# Fitting a minibinder to SpoVG

The target is the putative septation protein SpoVG from Oscillospiraceae, possibly just one domain of it.

Target sequence: MEITDIKVKPLQGYPRLKAIVSITLDDQLIINDIRLIETGNKTVIDFPKDTFARIHNKESFVPVPELRKTLEATAVRAYQESIGGQKNV

The site is an N-terminal strand and a neighboring helix. A 90-residue minibinder pairs its first strand with the target's strand and lays its first helix across both elements.

Starting binder: GKKEKILKTLRFSMIDEKGNEVRLKLNIIEVGGEKRARLVLSKRGASKKDARRAFRMMIDFYTALDPELKKLIEKEGVEKQFEEKLSKLN

Every structure and binding outcome here comes from computation, and none has been measured. Each design makes substitutions in the best binder so far, which I call the baseline.

## The binder's strand and adjoining loop

The first design changes M to Q at position 14, E to K at 17 and R to Q at 53, and the prediction is unfavorable. In the baseline, M14 rests on target P10 and R53 on target S82, while E17 touches target L11 and hydrogen-bonds to the backbone of target Q12. The variant cannot be placed reliably, so its contacts are unknown.

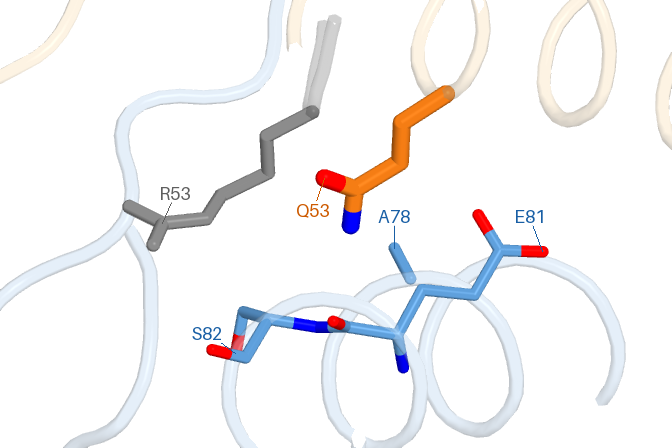
R to Q at position 53 near target A78, E81 and S82, with the old side chain gray, the new one orange and target residues blue. These views use one predicted model apiece and draw its polar contacts as dashes; some don't hold up in repeat predictions, and the text doesn't count them.

With I to M at position 15 and E to D at 17, the variant is predicted to bind more weakly than the baseline. Binder I15 pairs with target V8 through the backbone. The shorter aspartate might fall short of target L11, but there is no dependable complex to check.

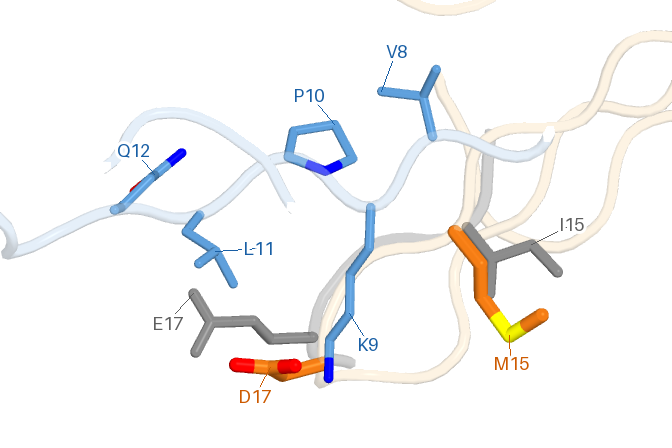
I to M at position 15 and E to D at 17, overlaid on the baseline pose beside target V8 through Q12.

Changing K to F at position 8, L to A at 10 and E to K at 17 is expected to weaken binding. Phenylalanine cannot replace the salt bridge from binder K8 to target E2, whereas L10 only grazes target I3 and T4. Again no clear binding mode emerges. Position 17 has changed in every design so far, but never alone.

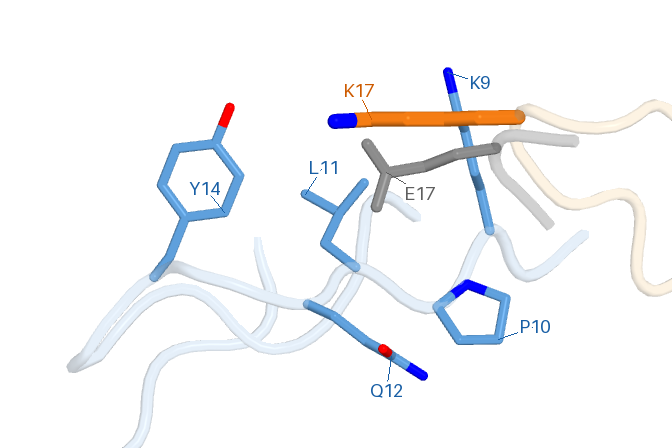
E to K at position 17, overlaid on the baseline pose near target P10, L11 and Q12.

## The hydrophobic center

Next come M to F at position 57, F to Y at 61 and Y to M at 62, and predicted binding deteriorates. The original helix residues cover much of the site's nonpolar surface: M57 meets target V8 and A78, F61 meets target I6, L71, T74 and A75, and Y62 meets target I3 and I6. That packing may be disrupted, though the variant's placement is too uncertain to tell.

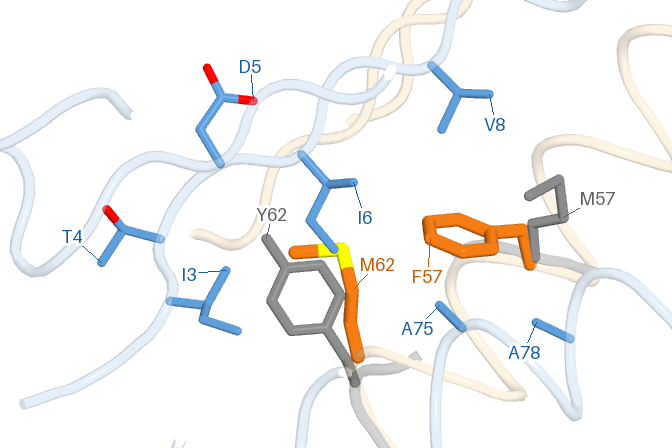
M to F at position 57 and Y to M at 62, overlaid on the baseline pose near target I3, I6, V8 and A78.

The pair F to I at position 12 and M to A at 14 underperforms the baseline in the prediction. Binder F12 lies against target I6 and V8, and M14 against target P10. Smaller side chains presumably cover less of this patch, but no reliable arrangement is found.

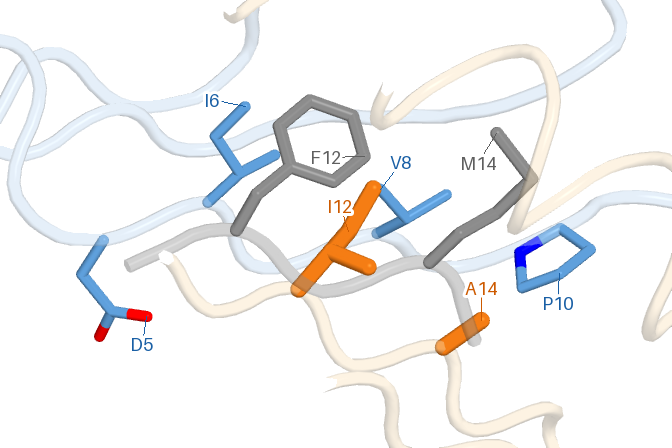
F to I at position 12 and M to A at 14, with target I6, V8 and P10.

## The facing helices and neighboring strand

For D to S at position 60, the prediction is favorable, and this becomes the baseline. The aspartate sits close to target E81, another negative charge. Serine instead nestles against target R77, A78 and E81, and binder R56 gains a hydrogen bond to the backbone of target E81. Removing the repulsion probably lets the helices settle together.

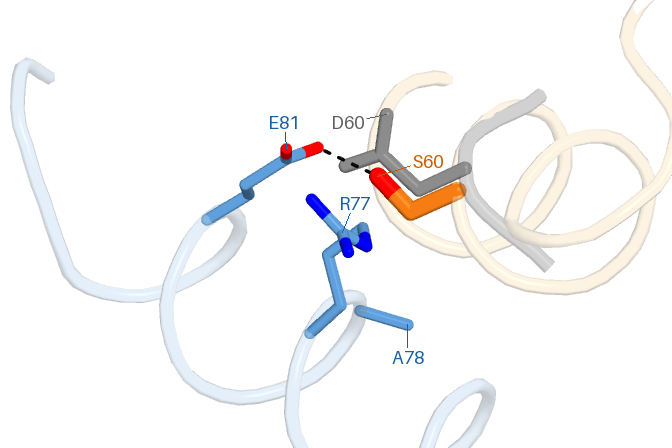
D to S at position 60, with target R77, A78 and E81.

With L to A at position 10, R to V at 11 and A to M at 64, modelled binding is weaker. Valine keeps the backbone pairing with target T4 and I6 but gives up the salt bridge to target D27, and A10 brushes only target T4. M64 reaches beyond target T74 to A73 and R77. The lost salt bridge may outweigh that extra packing, although the effects cannot be separated.

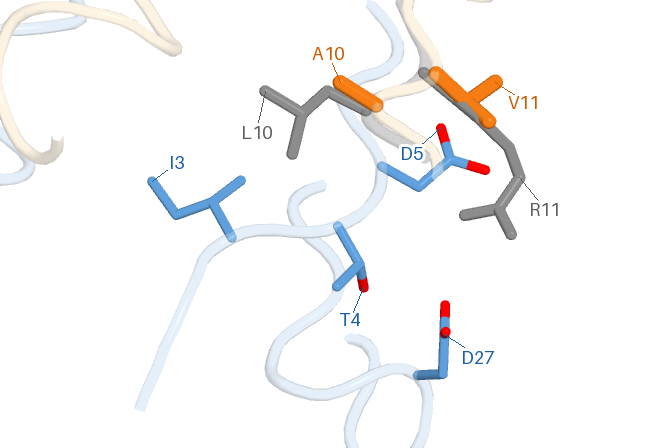
L to A at position 10 and R to V at 11, with target I3, T4, D5 and D27.

Changing R to N at position 56 and F to Y at 61 is expected to weaken binding greatly. R56 hydrogen-bonds to the target backbone at E81 and S82, and F61 lies among target I6, T74, A75 and A78. With no trustworthy complex, I can only suggest that asparagine is too short, or that the added hydroxyl suits these largely nonpolar surroundings poorly.

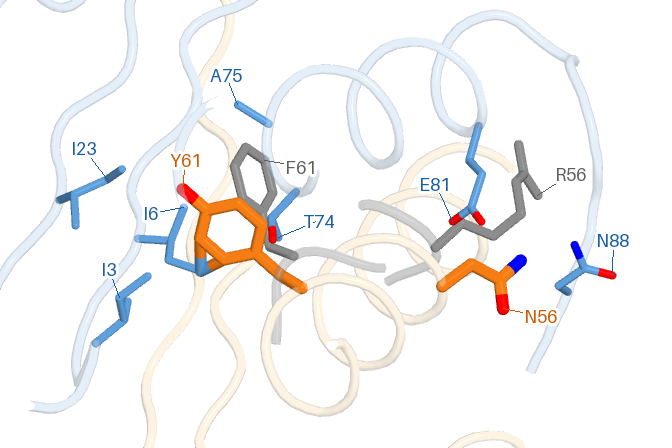
R to N at position 56 and F to Y at 61, with target I6, T74, A75 and E81.

After L to P at position 10, E to T at 17 and S to N at 60, predicted binding deteriorates sharply. The binder finds no settled position, so the fate of its loop contacts with target L11 and Q12, and its packing around target E81, is unknown. Proline often disrupts a strand, but any of the three could contribute.

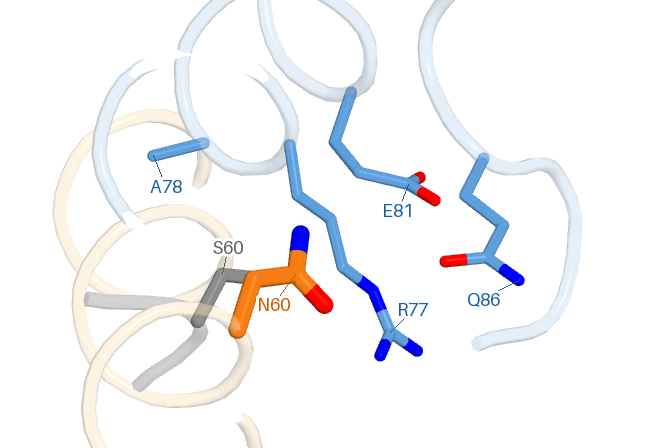
S to N at position 60, with target R77, A78 and E81.

The pair I to E at position 15 and F to V at 61 far outperforms the baseline in the prediction, and both are carried forward. E15 keeps the backbone bond to target V8. V61 retains target I6 and A78 while trading T74 and A75 for R77. Binder S60 now hydrogen-bonds to target R77, A64 shifts onto that same arginine, and M57 gains target E81. Valine may let the helix reseat, but neither substitution is tested alone.

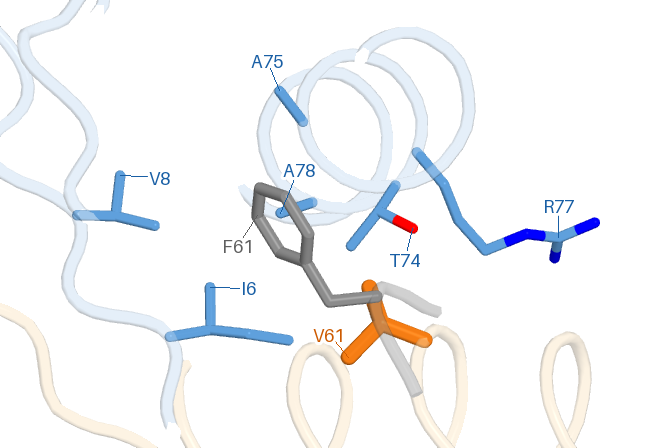
F to V at position 61, with target I6, T74, A75, R77 and A78.

## Along the target's strand

For S to T at position 13, the prediction is essentially no effect, so serine stays. Both residues pair with the target backbone at I6 and V8, and threonine also touches target K7. Elsewhere, binder S60 gains a hydrogen bond to target E81 while M14 leaves target P10, with no apparent net benefit.

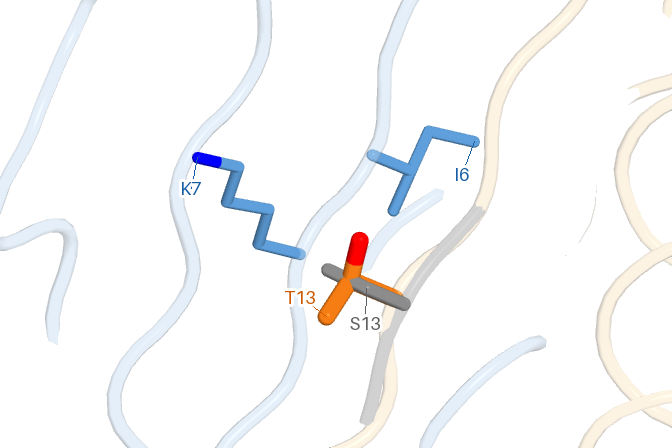
S to T at position 13, with target I6 and K7.

With S to A at position 13 and E to Q at 15, the variant is predicted to bind far more weakly. Backbone pairing survives, and target K7 gains contact with A13 and a salt bridge to binder E21. However, binder K8, M14 and L65 lose their packing on target E2, P10 and I3, respectively. The charge at position 15 may matter, but the contacts do not clearly explain so large a drop.

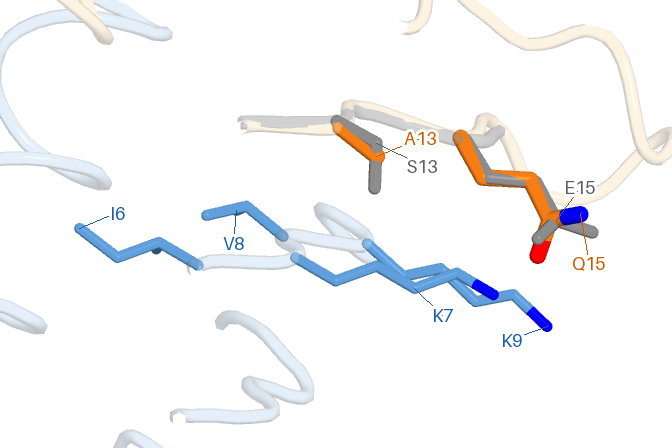
S to A at position 13 and E to Q at 15, with target I6 through K9.

Changing Y to M at position 62 is expected to weaken binding greatly. Tyrosine lies against target I3 and I6 and hydrogen-bonds to the target backbone at T4 and D5, whereas methionine holds no lasting contact. This single substitution suggests that the ring and its hydroxyl form an anchor.

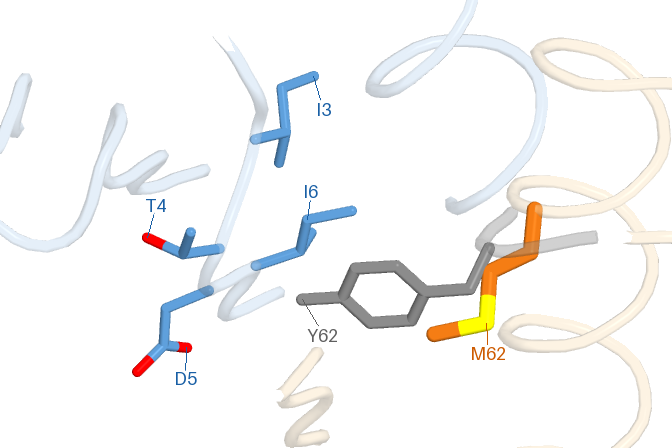
Y to M at position 62, with target I3 through I6.

After L to M at position 10, R to Y at 11 and Y to R at 62, computed binding falls steeply. M10 only skims target T4, and Y11 keeps the strand pairing but loses the salt bridge to target D27. R62 reaches target I6 and bonds to the target backbone at I3 and T4, yet neither it nor binder L65 packs against target I3. Either loss could be costly.

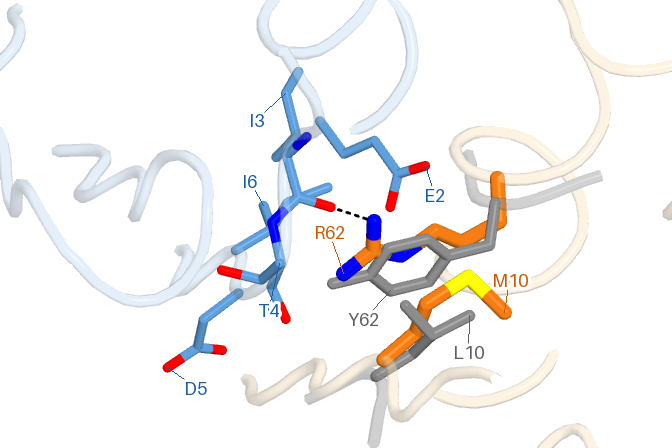
L to M at position 10 and Y to R at 62, with target E2 through I6.

The substitution Y to L at position 62 falls far below the baseline in the prediction. Leucine keeps none of tyrosine's steady contacts, and binder F12 also loses target V8. Hydrophobicity alone seems insufficient here, probably because leucine lacks both the reach and the hydroxyl.

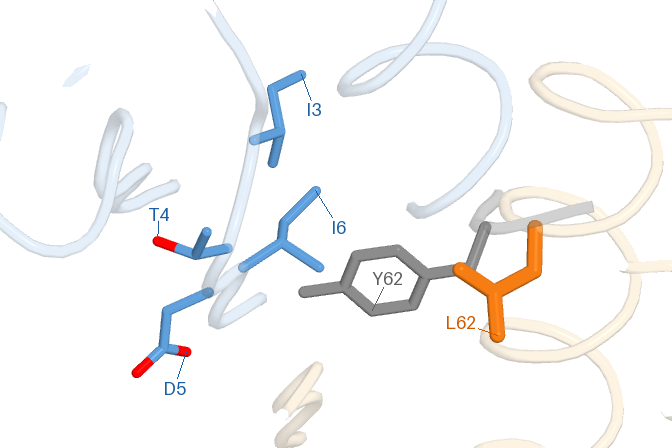
Y to L at position 62, with target I3 through I6.

## The helix end and the strand's flanks

For R to K at position 53, M to A at 57 and E to N at 76, the prediction is favorable, and all three enter the baseline. K53 extends the arginine's contact with target S82 to I83 and G84. A57 keeps only target E81, but binder F12 now reaches target A78, M14 moves from target P10 to S82, and S60 hydrogen-bonds to target E81. Alanine may make room for its neighbors. Position 76 has no persistent target contact before or after, and the individual contributions remain unresolved.

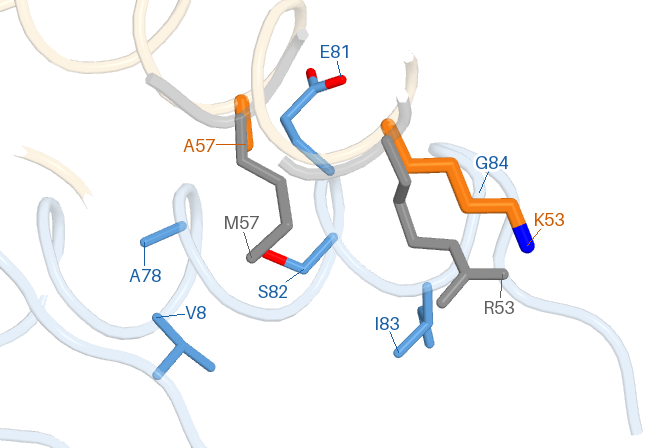
R to K at position 53 and M to A at 57, with target V8, A78 and E81 through G84.

With S to D at position 13, E to H at 17 and Y to H at 62, modelled binding is far weaker. D13 brings a negative charge close to target D5. H17 touches target Q12 but loses the backbone hydrogen bond, and H62 keeps only a contact with target T4. Each is a plausible liability.

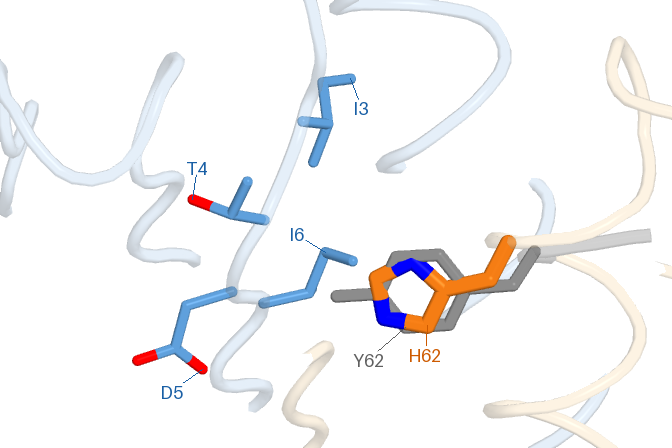
Y to H at position 62, with target I3 through I6.

## The whole interface

The best design carries E15, K53, A57, S60, V61 and N76. It is predicted to bind far better than the starting binder, with a confidently modelled interface.

Final binder: GKKEKILKTLRFSMEDEKGNEVRLKLNIIEVGGEKRARLVLSKRGASKKDARKAFRAMISVYTALDPELKKLIEKNGVEKQFEEKLSKLN

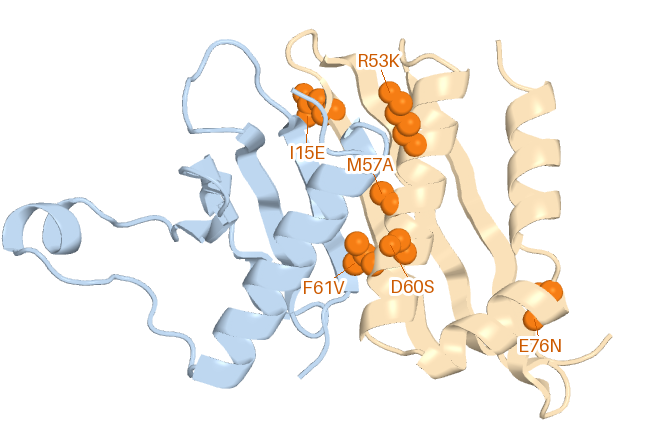
The final complex, with the target pale blue, the binder pale orange and side chains that differ from the start as orange spheres.

The predictions favor a binder strand whose positions 11, 13 and 15 pair with the target backbone at T4, I6 and V8. Serine or threonine serves at 13, and the best design has glutamate at 15. F12 supplies hydrophobic cover, K8 and R11 meet the target's acidic E2 and D27, and E17 holds the target loop, although these four are only ever changed in combination.

On the binder helix, the clearest preferences are tyrosine at 62, offering both packing and hydrogen bonds, and a small, neutral serine at 60. Compact side chains at 57 and 61 and lysine at 53 are favored as parts of combinations. The predictions argue against aliphatic replacements at 62 and an acid facing target E81, and more tentatively against an acid beside target D5, tyrosine at 61 or proline in the pairing strand.